A valine on one of the target's strands lies at the heart of this site, where side chains from the binder's second and third helices converge. The target is a bacterial SHSP domain-containing protein, and the binder is an 80-residue minibinder.

Target sequence: MSQANIKIHPLPSGSSEPIKKEVGQLSLDIYQTDKEIVILAPIAGVGKDNINIAITDEVLVIKGTRPLKEQIPEDCYYTKECFWGDFSRSIVLPEEADTQNASASFENNVLEIKIPKKEIERTKIIKIKA

Starting binder sequence: SDEEEFERLFRRIQGLVDEYFAYKRERGKVVRDDGMEILVRAYRLASRIRPLDPELSEELINIFSPLLEEAYDNIQAQNQ

Co-folded model of the target and the binder:
Amino acid sequence: MSQANIKIHPLPSGSSEPIKKEVGQLSLDIYQTDKEIVILAPIAGVGKDNINIAITDEVLVIKGTRPLKEQIPEDCYYTKECFWGDFSRSIVLPEEADTQNASASFENNVLEIKIPKKEIERTKIIKIKA
Amino acid sequence: SDEEEFERLFRRIQGLVDEYFAYKRERGKVVRDDGMEILVRAYRLASRIRPLDPELSEELINIFSPLLEEAYDNIQAQNQ
């Protein structure tokens, strides 16, 4: 497959400036089983009270803060590679997601969100009862 | 074929991206569900690319996720 001719513009042109890098993107996996959609997000250094999850019919938003309690001058670091501060991730759920019945747990610093799949569509035959 | 399906999905994604930025130019912020729906559609198409080109799918989703969050935040602020 050749990808050389695909024109993708990663920077939104509706904004004339790059987005500031003050909010980290939360990494996550999304997979399905026969009955549900599962989101896994490892989140180190954050208590569950600092994680907020919002879900609509189509969109899941995870936001949180990984606090760094002291302000450390840049020239004091020997290495600075971790992300501290606000993080977020917004994803679009598959159409089969039954968002009304989603559940979340946070154990061993892994956020797990389980969303049941909607029932397989089937035609119901409605009989008139006396 | 896979190549025909990929080309179709990518063309649709490009059209939706163009529509999204036209929407933002005309109206400023995305503060209504109709603007967010453009991103939802683009994102879902990017997910459908994954079996065909997983690296491109991930790149597209990484572009769309911040835009989706911006739209969500703007709509929530409107509803306060």
């Amino acid at each position: 497959m050749s990808q050389a001719n695909i024109k993708i513009h990663p920077l939104p042109s509706g904004s004339s400036e790059p987005i500031k890098k003050e909010v980290g993107q939360l990494s996550l996996d999304i997979y399905q089983t026969d009955k549900e959609i599962v989101i896994l997000a490892p989140i180190a250094g954050v208590g569950k009270d600092n994680i907020n999850i919002a879900i609509t019919d189509e969109v899941l938003v995870i936001k949180g803060t990984r606090p760094l309690k002291e302000q450390i001058p840049e020239d004091c670091y020997y290495t600075k590679e971790c992300f501290w501060g606000d993080f977020s991730r917004s994803i679009v759920l598959p159409e089969e997601a039954d968002t009304q019945n989603a559940s979340a747990s946070f154990e061993n610093n892994v956020l797990e969100i389980k969303i049941p799949k909607k029932e397989i569509e089937r035609t119901k035959i409605i009989k008139i009862k006396a | 074929s896979d190549e025909e399906e990929f080309e179709r999905l990518f063309r649709r994604i490009q059209g939706l991206v163009d529509e999204y930025f036209a929407y933002k130019r005309e109206r400023g912020k995305v503060v209504r569900d109709d603007g967010m729906e453009i991103l939802v559609r683009a994102y879902r198409l990017a997910s459908r690319i994954r079996p065909l080109d997983p690296e491109l799918s991930e790149e597209l989703i990484n572009i769309f996720s911040p835009l989706l969050e911006e739209a969500y935040d703007n709509i929530q602020a409107q509803n306060q």

All structures and effects here come from computation, not from experiment. Every replacement is in the binder, and each variant is built on and compared with the baseline, the best design so far.

## Variant 1

Is there any binding benefit from Phe10Leu? Yes, a predicted benefit. In helix 1, phenylalanine rests against the target's Ile6, Lys7 and Ile8, whereas leucine only grazes its Ala4 and Ile6. Lighter contact does not explain the gain, though a smaller hydrophobic side chain may let this target loop settle more comfortably. Leu10 joins the baseline.

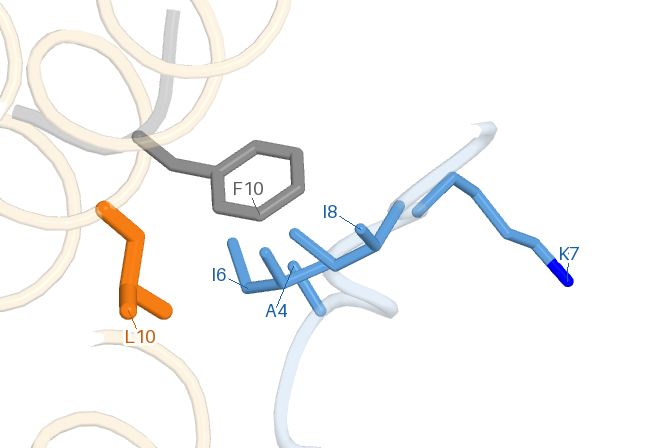
Phe10Leu, with the old side chain in gray, the new one in orange, and target residues Ala4, Ile6, Lys7 and Ile8 in blue. The close-ups each come from a single predicted structure, whose polar contacts are dashed; the discussion ignores those that don't recur across predictions.

## Variant 2

Does Ser65Tyr do anything to binding at all? Yes, it is predicted to weaken it greatly. The helix 3 serine hydrogen-bonds to target Arg89 and the backbone of target Ser90. With tyrosine, the complex cannot be modelled reliably, perhaps because the ring is too large to sit so near the strand. Ser65 stays.

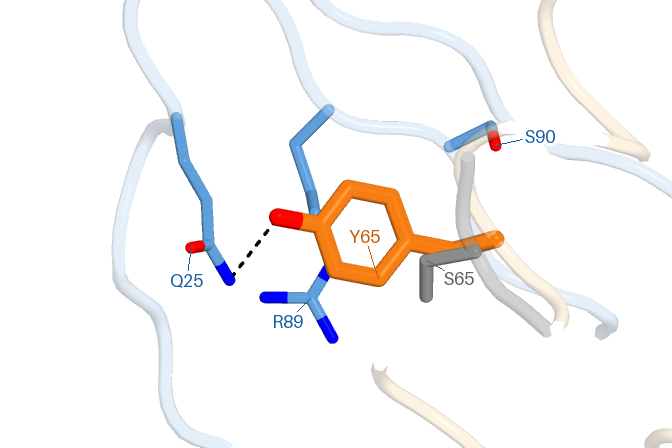
Ser65Tyr beside target Gln25, Arg89 and Ser90.

## Variant 3

How does Gln14Trp rate as a modification? Harmful to predicted binding, most likely. Glutamine in helix 1 lies against target Ile6 and hydrogen-bonds to the backbone of target Lys7. Tryptophan finds no lasting contact, and its bulk may fit poorly beside this loop. The baseline keeps Gln14.

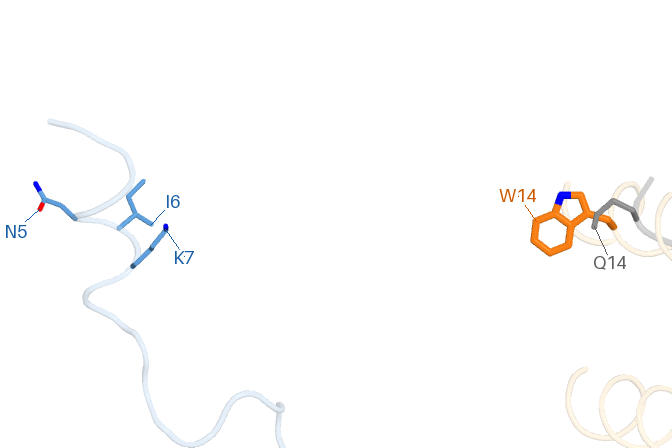
Gln14Trp beside target Asn5, Ile6 and Lys7.

## Variant 4

Should Ser65His go into an affinity-maturation round? No; it seems to undermine modelled binding. Like serine, histidine hydrogen-bonds with target Arg89 and Ser90, and it also reaches target Gln25. However, the binder's Leu68 loses its packing against target Val59, Ser90 and Ile91. A larger residue here probably pushes helix 3 off the strand, which would also fit the tyrosine result. Serine is retained.

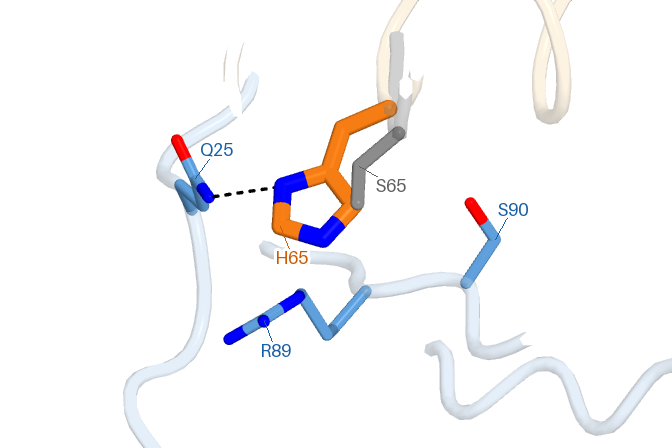
Ser65His with target Gln25, Arg89 and Ser90.

## Variant 5

Do Phe6Leu and Phe64Glu together sacrifice binding strength? No, predicted strength is roughly preserved. Binder Phe6 in helix 1 leans on target Met1, and binder Phe64 in helix 3 brushes target Ile8. Neither new residue holds a contact, and binder Ser65 loses its hydrogen bond to target Arg89. These interactions appear dispensable in this combination, but the pair is not carried forward.

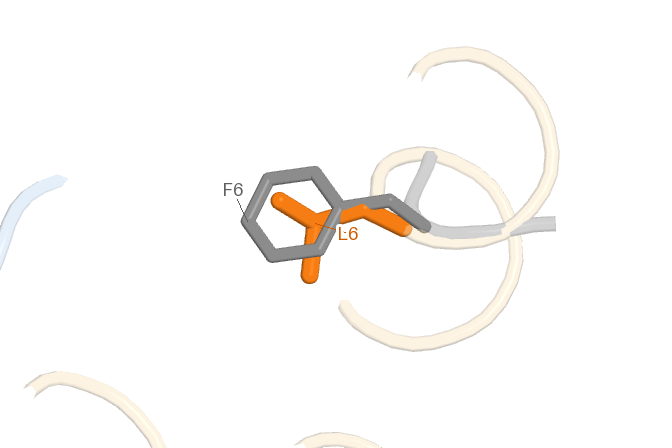
Phe6Leu, with the old binder overlaid on the new pose and no target residue near enough to draw.

## Variant 6

Does Tyr43Val make the binder–target association less stable? Yes, the computed association becomes far less stable. The helix 2 tyrosine covers target Ile91 and Val92, and with valine no trustworthy bound arrangement emerges. Valine is hydrophobic too, but presumably too short to reach this patch. Tyr43 remains.

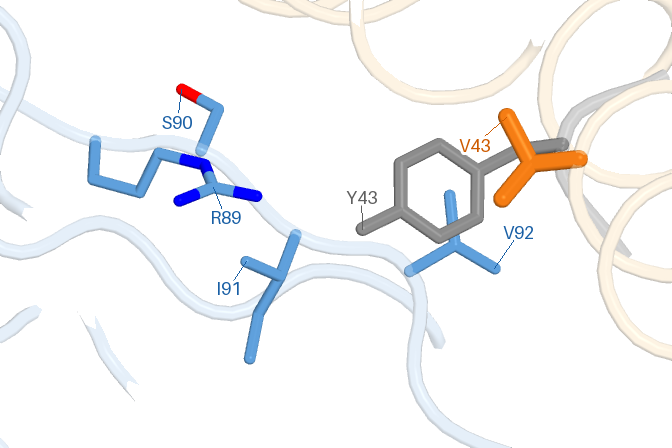
Tyr43Val beside target Arg89, Ser90, Ile91 and Val92.

## Variant 7

Does Glu7Trp bring any binding benefit? None. It is a predicted liability. The helix 1 glutamate has no persistent target partner, and tryptophan merely skims target Ser2 and Gln3. These contacts leave the loss unexplained, although such polar neighbours offer a large ring little burial. The baseline is unchanged.

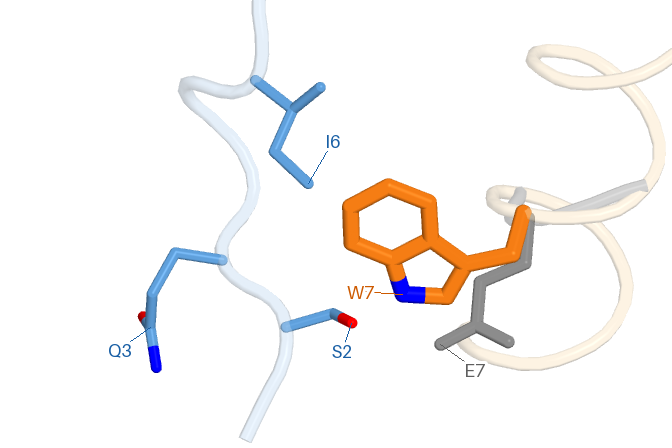
Glu7Trp near target Ser2, Gln3 and Ile6, with the old binder overlaid on the new pose.

## Variant 8

Do Lys29Gln and Leu68Trp together affect binding at all? Yes, they are expected to weaken it sharply. Binder Lys29 sits in a loop without a regular target contact, while Leu68 in helix 3 nestles among target Val59, Ser90, Ile91 and Val92. The variant cannot be placed on the target with confidence. Crowding by tryptophan is plausible, but the two replacements are not tested separately. Neither is kept.

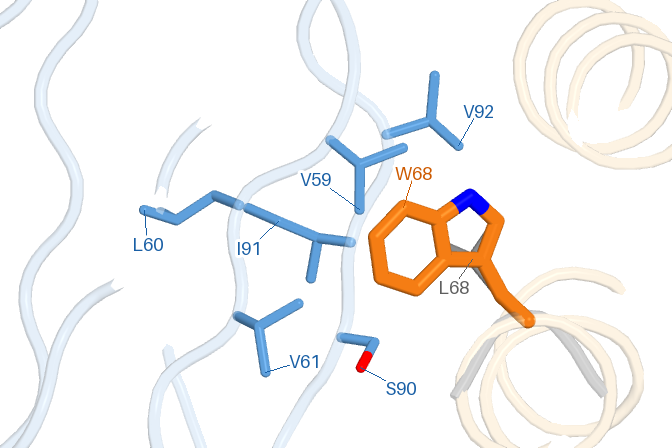
Leu68Trp among target Val59, Val61, Ser90, Ile91 and Val92, with the variant overlaid on the earlier pose.

## Variant 9

How does Glu69Thr rate as a change to the binder? Beneficial, most likely, with a large predicted gain. In the baseline, this helix 3 glutamate hydrogen-bonds to target Ser88; threonine bonds to target Ser90 instead. Elsewhere, binder Lys24 gains packing against target Leu11, and binder Leu68 loses touch with target Val59. A short hydroxyl side chain may suit the close approach to the strand better than a long, charged one. Thr69 enters the baseline.

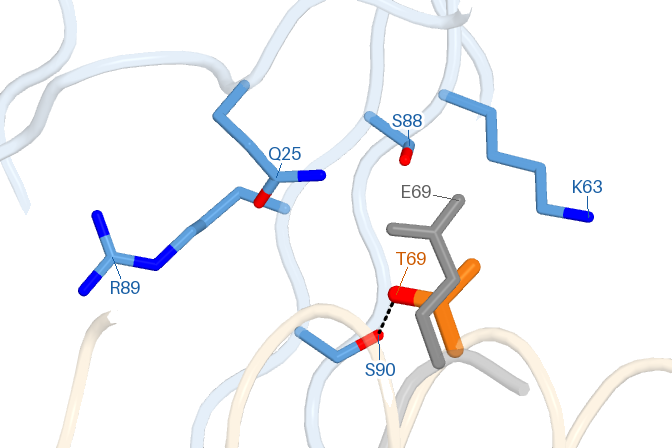
Glu69Thr with target Gln25, Lys63, Ser88, Arg89 and Ser90.

## Variant 10

Does Leu68Pro belong in an affinity-maturation round? No; it seems to undermine predicted binding severely. Leucine now sits against target Ser90 and Val92, whereas the proline variant yields no dependable model of the complex. Proline lacks both leucine's reach and a backbone amide hydrogen, so it may remove packing and distort helix 3. Leu68 stays.

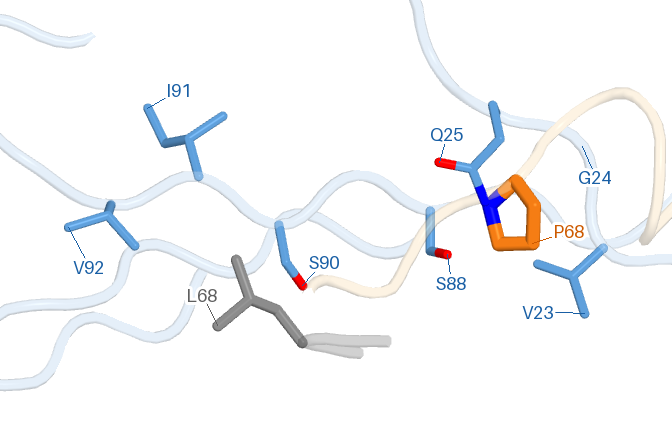
Leu68Pro near target Gln25, Ser90, Ile91 and Val92, with the variant overlaid on the earlier pose.

## Variant 11

Is binding strength sacrificed by Phe6Ile with Gln14Glu? No, computed strength is about the same. Binder position 6 lets go of target Met1, and position 14 loses its packing against target Ile6 and Lys7 and its bond to the Lys7 backbone. Binder Val17 and Phe21 also part from target Ile8, as binder Lys24 does from target Leu11. The contacts do not explain why this costs so little, and one replacement could be offsetting the other. The pair is set aside.

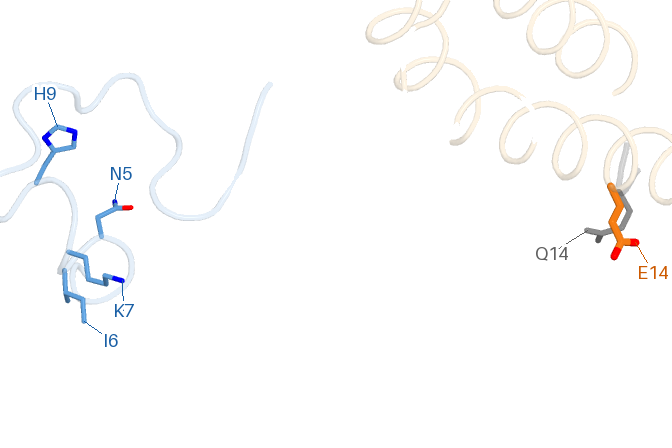
Gln14Glu beside target Asn5, Ile6, Lys7 and His9.

## Variant 12

Does Glu37Asp destabilize the association? No, predicted stability is about the same. The helix 2 glutamate lies near another negative charge, target Glu58. The shorter aspartate avoids that encounter, while binder Gln14 loses its packing against target Ile6. Any relief from repulsion seems small or cancelled out, and Glu37 remains.

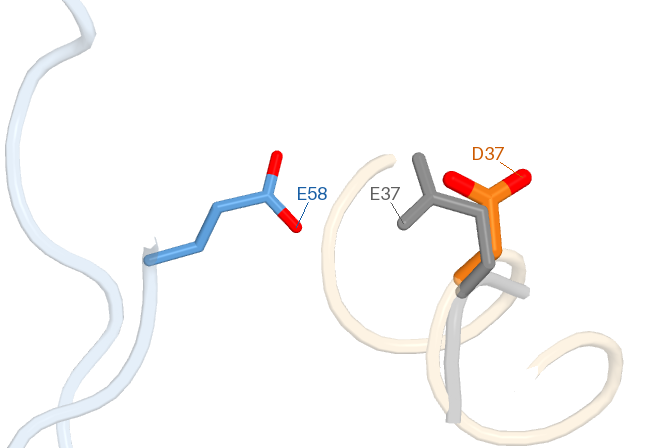
Glu37Asp with target Glu58.

## Variant 13

Is there any binding benefit from pairing Phe6Ile with Glu55Arg? Yes, a benefit is predicted. Isoleucine gives up the contact with target Met1, and position 55 in helix 3 has no stable target contact before or after. Binder Lys24 also loses target Leu11. Nothing in these contacts accounts for the gain, and neither replacement can be credited alone. Both join the baseline.

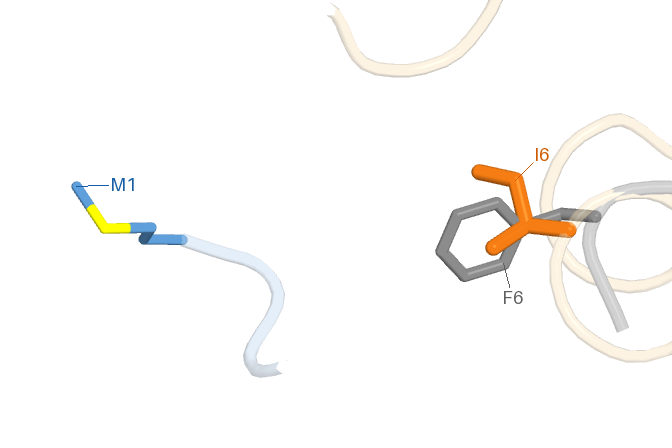
Phe6Ile with target Met1.

## Variant 14

Does Arg55Pro do anything to binding? Not really, it is neutral in the prediction. Arginine has no settled target partner, while proline rests against target Met1 to no evident advantage. Proline may be tolerated because this position is early in helix 3, where the backbone amide hydrogen matters less. The baseline keeps Arg55.

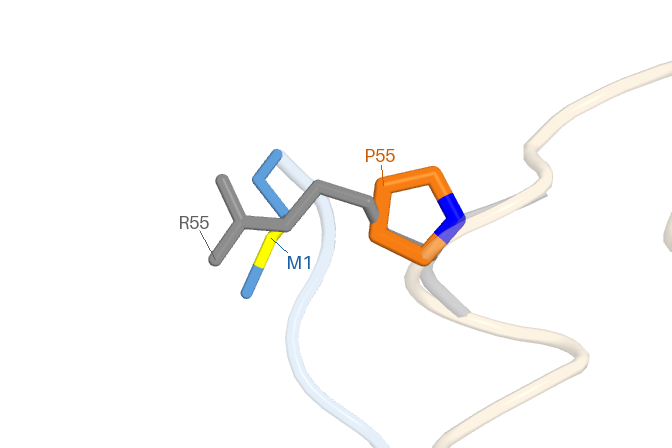
Arg55Pro with target Met1.

## Variant 15

How should Thr69Leu be rated? Most likely harmful to modelled binding. Threonine hydrogen-bonds to target Ser90. Leucine bonds to it through the backbone, and binder Ser65 gains a backbone bond to it as well. These apparently do not make up for exchanging a compact hydroxyl side chain for a larger, nonpolar one. Thr69 is retained.

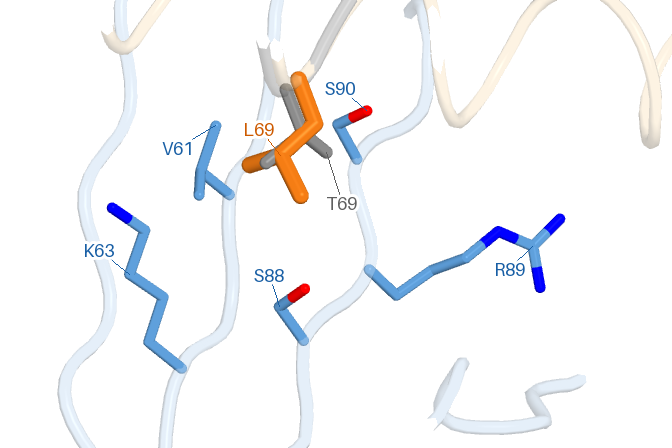
Thr69Leu beside target Val61, Lys63, Ser88, Arg89 and Ser90.

## Variant 16

Should Leu56Ile go into an affinity-maturation round? It is optional; predicted binding seems unaffected. The helix 3 leucine lies against target Ala4, while isoleucine makes only glancing contact with target Ser2 and Ala4. This peripheral position appears to accept either hydrophobic shape. Leu56 stays.

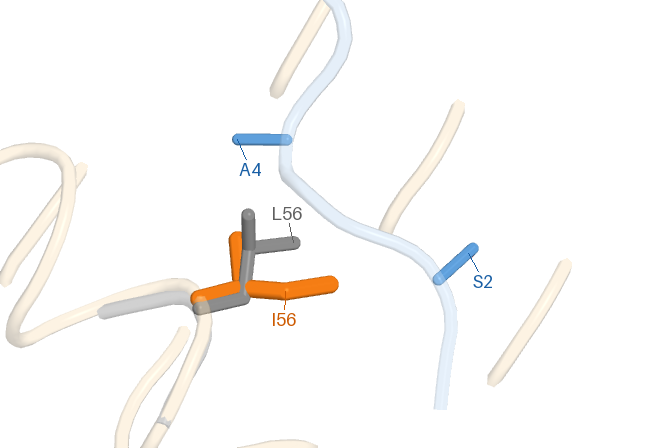
Leu56Ile beside target Ser2 and Ala4.

## What the predictions favor

The best design carries Phe6Ile, Phe10Leu, Glu55Arg and Glu69Thr. Its predicted binding is far better than that of the starting binder, and its interface is modelled with confidence.

Final binder sequence: SDEEEIERLLRRIQGLVDEYFAYKRERGKVVRDDGMEILVRAYRLASRIRPLDPRLSEELINIFSPLLTEAYDNIQAQNQ

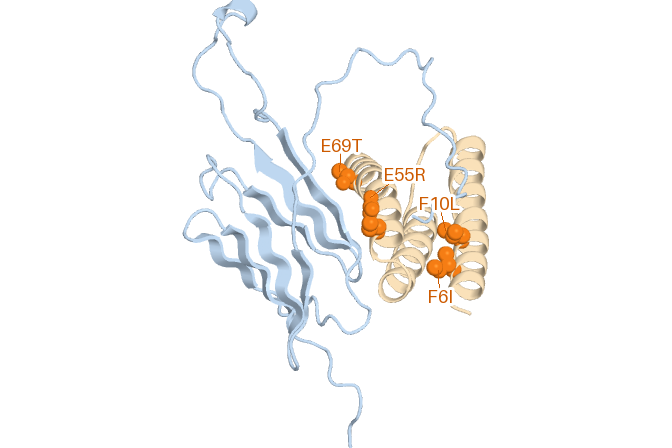
The whole final complex, with the target in pale blue, the binder in pale orange, and side chains that differ from the start as orange spheres.

The predictions favor hydrophobic cover for the target's Ile91 and Val92, supplied by a large ring at binder position 43 and leucine at 68, with binder Val40 alongside. Next to that patch they favor small hydroxyl side chains, binder Ser65 and Thr69, hydrogen-bonding to the strand around target Ser90.

Other modelled contacts, untested by replacement, surround this core. Binder Arg44 forms salt bridges with target Glu58 and Glu95, binder Asp73 pairs with target Lys63, and binder Tyr72 covers target Ala54 and Val61. The target's Ile6 and Ile8 meet aliphatic side chains from helices 1 and 3. Along this loop, leucine is preferred to phenylalanine at binder position 10, and binder Gln14 bonds to the target backbone, though that bond may not be essential.

In the binder, the predictions argue against rings at 65, shrinking 43 to valine, proline at 68, glutamate or leucine at 69, and tryptophan at 7, 14 and probably 68.